# Side-chain substitutions in an antibody Fv directed at a hydrogenase maturation factor

The target was a hydrogenase maturation factor from Paenibacillus, or possibly one domain of it. Its site was largely helical, with adjoining loops, and mixed charged side chains with hydrophobic ones.

Target sequence: MEQFTINLNQIGGAYQQGDWEHIDAIYKRARARITQGSPVVLYRDTANGSFITVRVYEQLSELEEWIQHMEEEYGLTEPYLL

Starting Fv: VH: QVQLQESGAEVMKPGASVKISCKATGYIITHYYMEWVKQRPGHGLEWIGEIDPKNGKTYYNEKFKGKATFTADTSSNTAYMQLSSLTSEDSAVYYCARSRGPMGYWGQGTTLTVSS VL: DIELTQSPATLSVTPGDSVSLSCRASQSIIDELHWYQQKSHESPRLLIKYATIRMSGIPSRFSGSGSGTDFTLSINSVETEDFGMYFCQQDEDKPYTFGGGTKLEIK

Residues are numbered sequentially along each chain, with binder residues marked VH or VL. All structures and binding outcomes came from computational prediction, and none was measured experimentally. Each step made one substitution in the baseline, the best design up to that point.

## Lysine in place of VH Gly104

VH Gly104, in CDR-H3, had no stable contact with the target. With lysine there, predicted binding was essentially unchanged, and the baseline stood. The lysine formed a salt bridge with target Glu78, but exposed ion pairs compete with water, which may explain the lack of benefit.

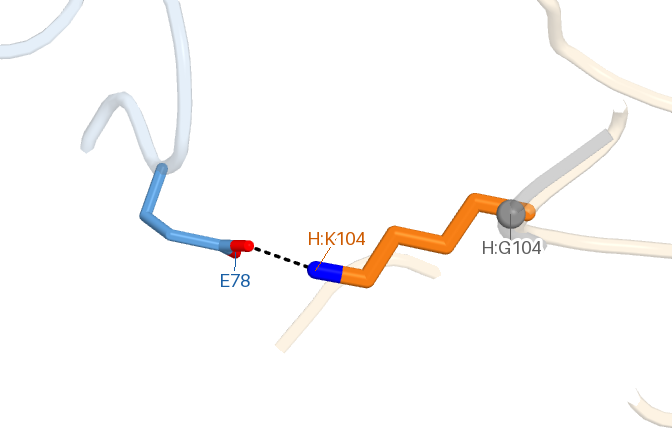
Lysine (orange) in place of VH Gly104 (gray), with target Glu78 (blue). These views use one predicted model apiece and draw its polar contacts as dashes; the text follows the consensus of the predictions, so the two can differ.

## Leucine in place of VH Tyr105

The neighbouring VH Tyr105 also lacked a steady contact. The predicted effect of leucine was neutral, and it was not kept. It likewise made no lasting contact, and although VH His31 stopped packing against target Trp20, that loss had no evident cost.

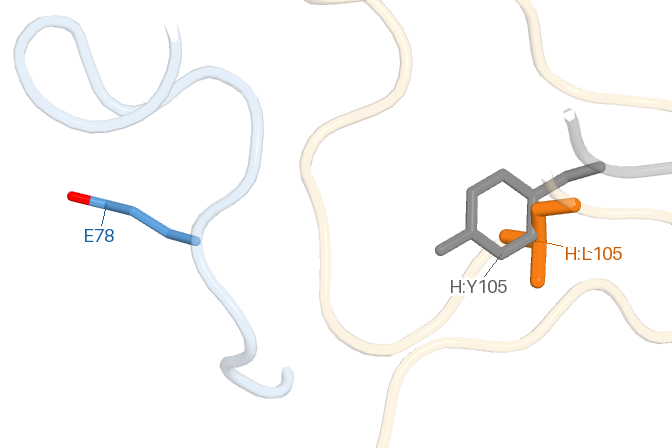
Leucine in place of VH Tyr105, with target Glu78.

## Methionine in place of VH Thr30

VH Thr30, in CDR-H1, made a backbone hydrogen bond to target Trp20. The methionine variant was predicted to bind about as well as the baseline, which was retained. Methionine only grazed Trp20, suggesting that the hydrogen bond was dispensable.

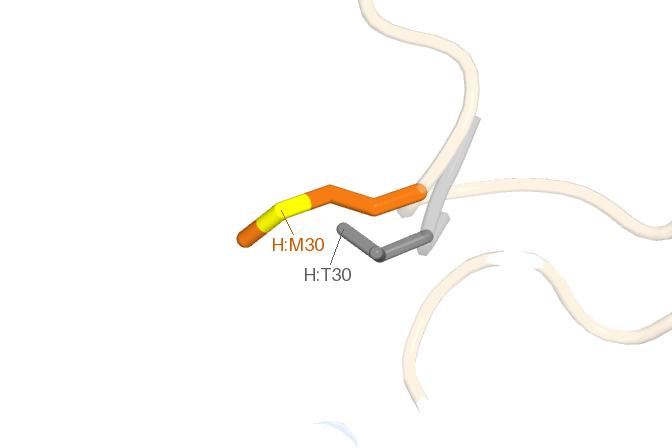
Methionine in place of VH Thr30, with no target residue near enough to draw.

## Threonine in place of VL Glu32

In CDR-L1, VL Glu32 lay against target Lys28 and formed a salt bridge with target Arg31. Threonine gave a far poorer predicted binder and was discarded. The complex could not be modelled with confidence. Short and uncharged, threonine presumably could neither reach nor compensate this basic patch.

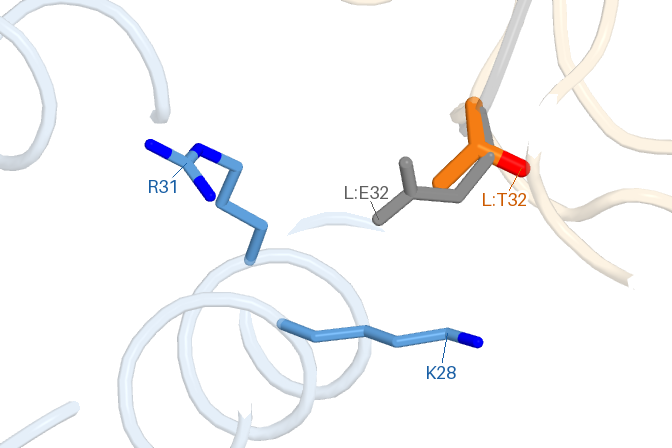
Threonine in place of VL Glu32, with target Lys28 and Arg31.

## Leucine in place of VL Lys49

The framework residue VL Lys49 formed a salt bridge with target Glu64. The predicted effect of leucine was strongly negative, so lysine stayed. No reliable pose emerged, but a plausible cause was that the target carboxylate now faced a hydrocarbon instead of a counter-charge.

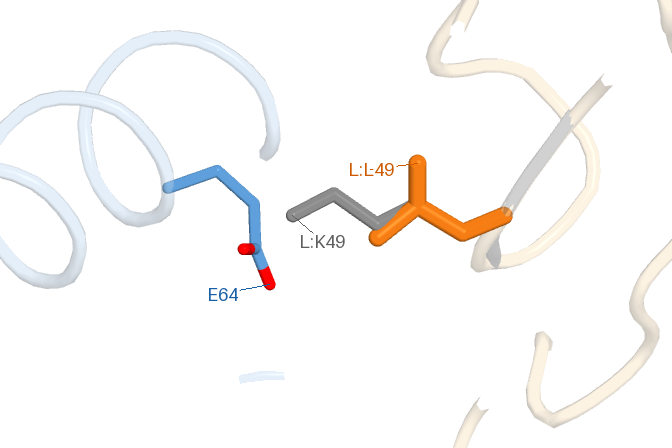
Leucine in place of VL Lys49, overlaid on the baseline pose, with target Glu64.

## Methionine in place of VL Tyr50

VL Tyr50, in CDR-L2, both packed against target Arg31 and hydrogen-bonded to it. With methionine, the Fv was predicted to bind much worse, and the baseline was unchanged. Its placement on the target was uncertain. The substitution removed the hydroxyl and the aromatic ring together, so this step alone could not separate their roles.

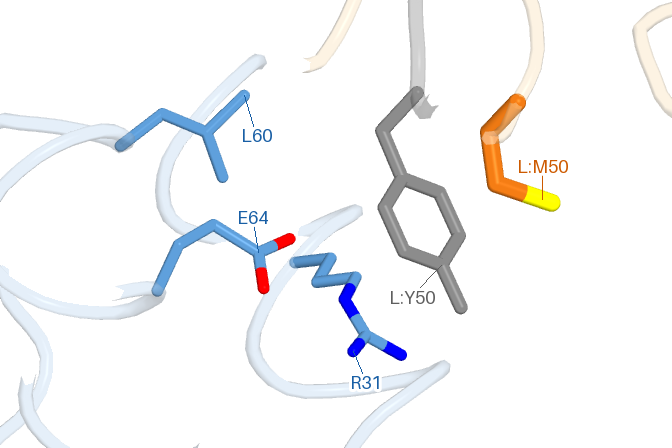
Methionine in place of VL Tyr50, with target Arg31, Leu60 and Glu64.

## Histidine in place of VH Lys57

VH Lys57, in CDR-H2, was paired with target Glu21 in a salt bridge. Histidine made no appreciable difference to predicted binding and was not adopted. It held no steady contact, implying that this ion pair contributed little.

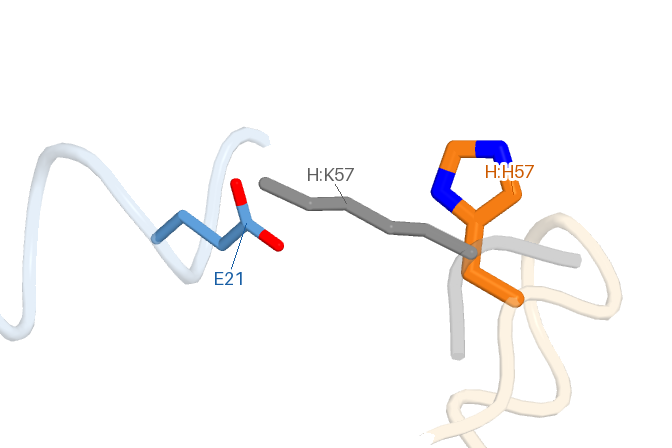
Histidine in place of VH Lys57, with target Glu21.

## Arginine in place of VL Asp31

VL Asp31, in CDR-L1, rested against target Arg31 and Thr35 and hydrogen-bonded to the latter. The arginine variant was a poorer predicted binder and was set aside. It yielded no trustworthy pose, perhaps because a long cation was crowded and repelled beside the target's own arginine.

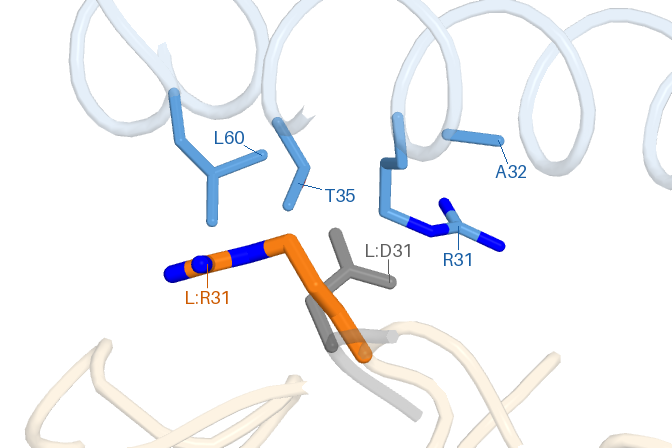
Arginine in place of VL Asp31, with target Arg31, Ala32, Thr35 and Leu60.

## Phenylalanine in place of VL Tyr50

Phenylalanine removed only the hydroxyl from VL Tyr50, which packed and hydrogen-bonded with target Arg31. The predicted effect was negligible, and tyrosine remained. The ring packed against target Arg31 and Glu64 without the hydrogen bond, while VH His31 lost its packing on target Trp20. Taken with the methionine result, this pointed to the ring as the important feature, probably because a flat aromatic face suits arginine's guanidinium group.

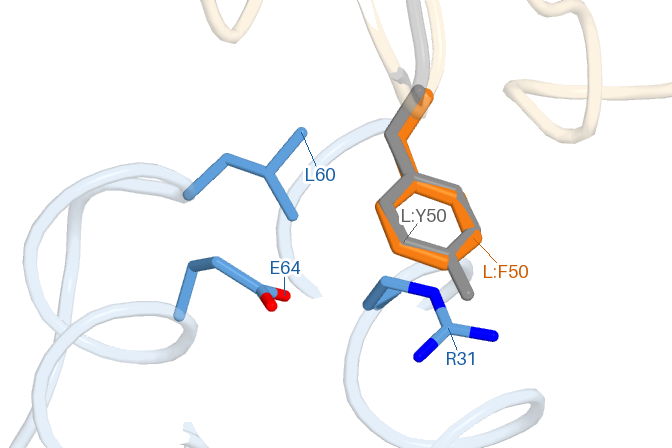
Phenylalanine in place of VL Tyr50, with target Arg31, Leu60 and Glu64.

## Phenylalanine in place of VH Lys57

The salt bridge from VH Lys57 to target Glu21 was still present in the baseline. Phenylalanine here was predicted to bind worse and was rejected. Like histidine, it made no stable contact, so the lost bridge did not explain their different outcomes. A wholly nonpolar ring may have been less suited to this polar setting.

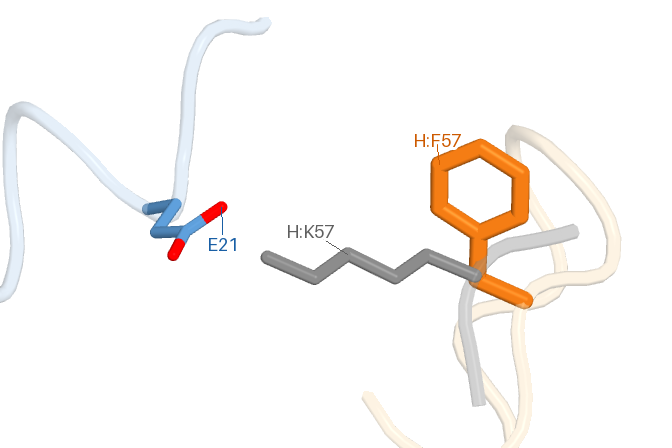
Phenylalanine in place of VH Lys57, with target Glu21.

## Tryptophan in place of VL Ile53

VL Ile53, in CDR-L2, packed against target Leu60 and Glu64. Tryptophan had a large negative predicted effect and was not carried forward. No confident arrangement of the complex was obtained, possibly because the indole was too bulky for the space against the target helix.

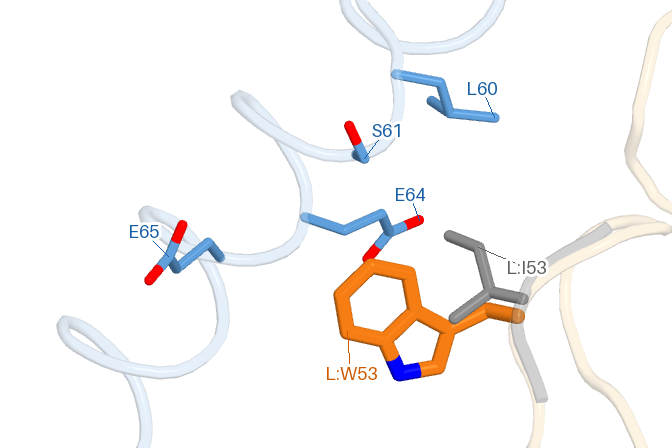
Tryptophan in place of VL Ile53, with target Leu60, Ser61, Glu64 and Glu65.

## Tyrosine in place of VH Lys54

VH Lys54, in CDR-H2, lay against target Gly18. Tyrosine produced neither a better nor a poorer predicted binder, leaving the baseline intact. It packed on target Gln17 and Gly18 and hydrogen-bonded to the Gln17 backbone, while VH Tyr32 gained packing on target Thr77. These added contacts brought no discernible advantage.

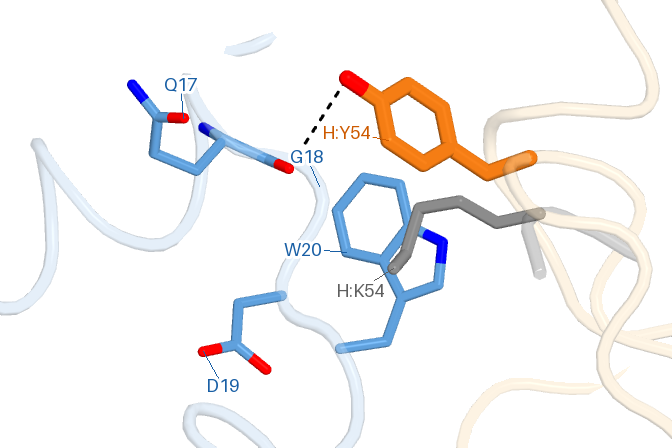
Tyrosine in place of VH Lys54, with target Gln17, Gly18, Asp19 and Trp20.

## Leucine in place of VL Ile53

Leucine moved the side-chain branch of VL Ile53, the residue resting on target Leu60 and Glu64. This variant was predicted to bind better and became the baseline. Leucine kept those contacts and also reached target Ser61. Since it matches isoleucine in size, whereas the larger tryptophan fared badly, the gain probably came from shape.

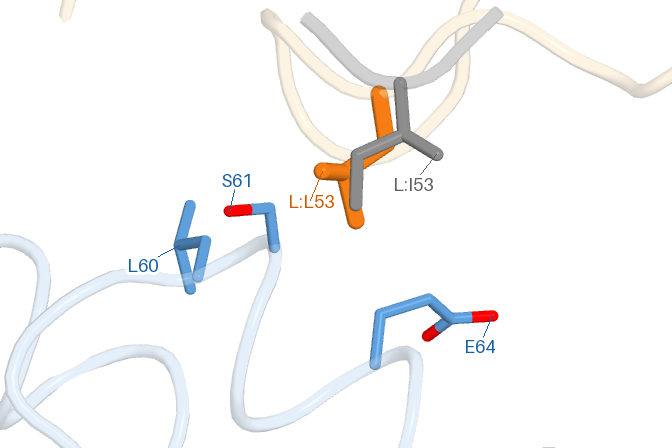
Leucine in place of VL Ile53, with target Leu60, Ser61 and Glu64.

## Proline in place of VL Asp31

In the VL Leu53 baseline, VL Asp31 touched target Arg31 and hydrogen-bonded to target Thr35. The predicted effect of proline was positive, and it was carried forward. Proline gave up the hydrogen bond and packed against target Arg31 and Leu60. Unlike arginine, its compact nonpolar ring could suit the leucine without repelling the target's positive charge, and it may also have stiffened the loop.

Contacts shifted elsewhere too. VH Tyr32 gained packing on target Leu76, VH Lys57 re-formed its bridge to target Glu21, and VH Lys54 exchanged a backbone hydrogen bond with target Gly18 for packing. VL Glu92 lost its salt bridge to target Lys28.

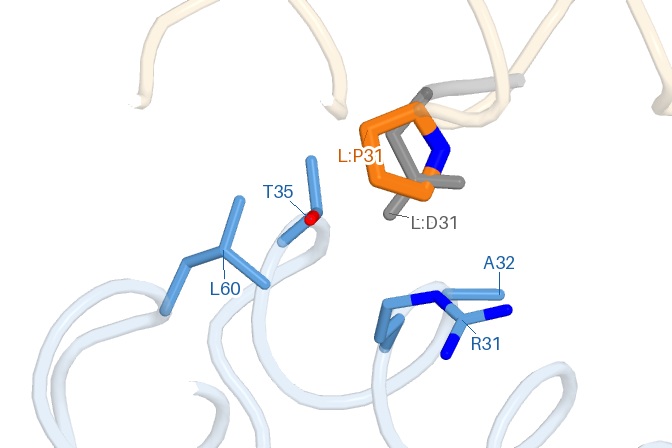
Proline in place of VL Asp31, with target Arg31, Ala32, Thr35 and Leu60.

## Leucine in place of VH Asp52

VH Asp52, in CDR-H2, made only glancing contact with target Trp20. Leucine, added to VL Leu53 and VL Pro31, gave a better predicted binder and was kept. It packed against target Glu21, although VH Tyr32 lost its packing on target Leu76. Replacing a carboxylate near Glu21 with hydrocarbon may have relieved repulsion while adding contact surface.

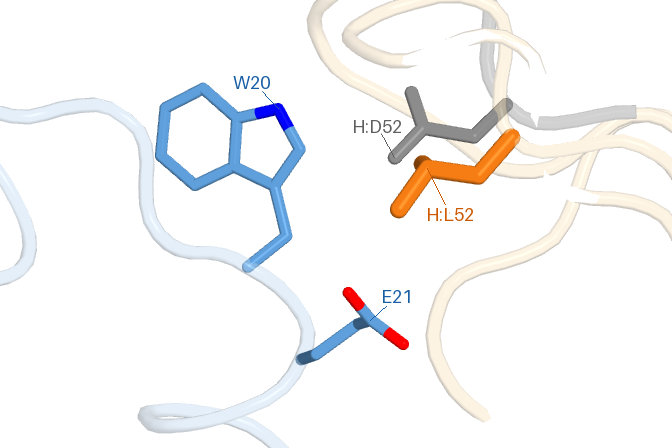
Leucine in place of VH Asp52, with target Trp20 and Glu21.

## The resulting design and the preferences of the target

The best design combined VL Leu53, VL Pro31 and VH Leu52. It was predicted to bind far better than the starting Fv, and its interface was modelled with confidence.

Final Fv: VH: QVQLQESGAEVMKPGASVKISCKATGYIITHYYMEWVKQRPGHGLEWIGEILPKNGKTYYNEKFKGKATFTADTSSNTAYMQLSSLTSEDSAVYYCARSRGPMGYWGQGTTLTVSS VL: DIELTQSPATLSVTPGDSVSLSCRASQSIIPELHWYQQKSHESPRLLIKYATLRMSGIPSRFSGSGSGTDFTLSINSVETEDFGMYFCQQDEDKPYTFGGGTKLEIK

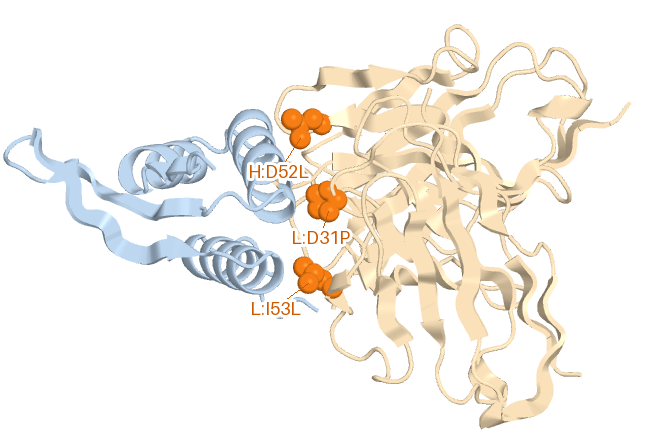
The final complex, with the target pale blue, the binder pale orange and the substituted side chains as orange spheres.

The predictions placed the most sensitive positions in VL. They favoured an acid at VL 32 facing target Lys28 and Arg31, a base at VL 49 facing target Glu64, and an aromatic ring at VL 50 against target Arg31, although the charged positions were each tested with only one replacement. Around target Leu60 they favoured modest nonpolar side chains, proline at VL 31 and leucine at VL 53.

In VH, leucine was preferred to aspartate at position 52, beside target Glu21, while positions 30, 54, 104 and 105 tolerated the substitutions tried. The final model also paired VH Arg100 with target Asp24 and Glu71, and VH Arg98 with target Glu78, but neither arginine was varied.

The predictions argued against removing the charge at VL 32 or VL 49, losing the ring at VL 50, or placing arginine at VL 31, tryptophan at VL 53 or phenylalanine at VH 57. Overall, they favoured preserving the charged and aromatic VL contacts and refining nonpolar fit, whereas an added salt bridge or hydrogen bond was not sufficient in itself.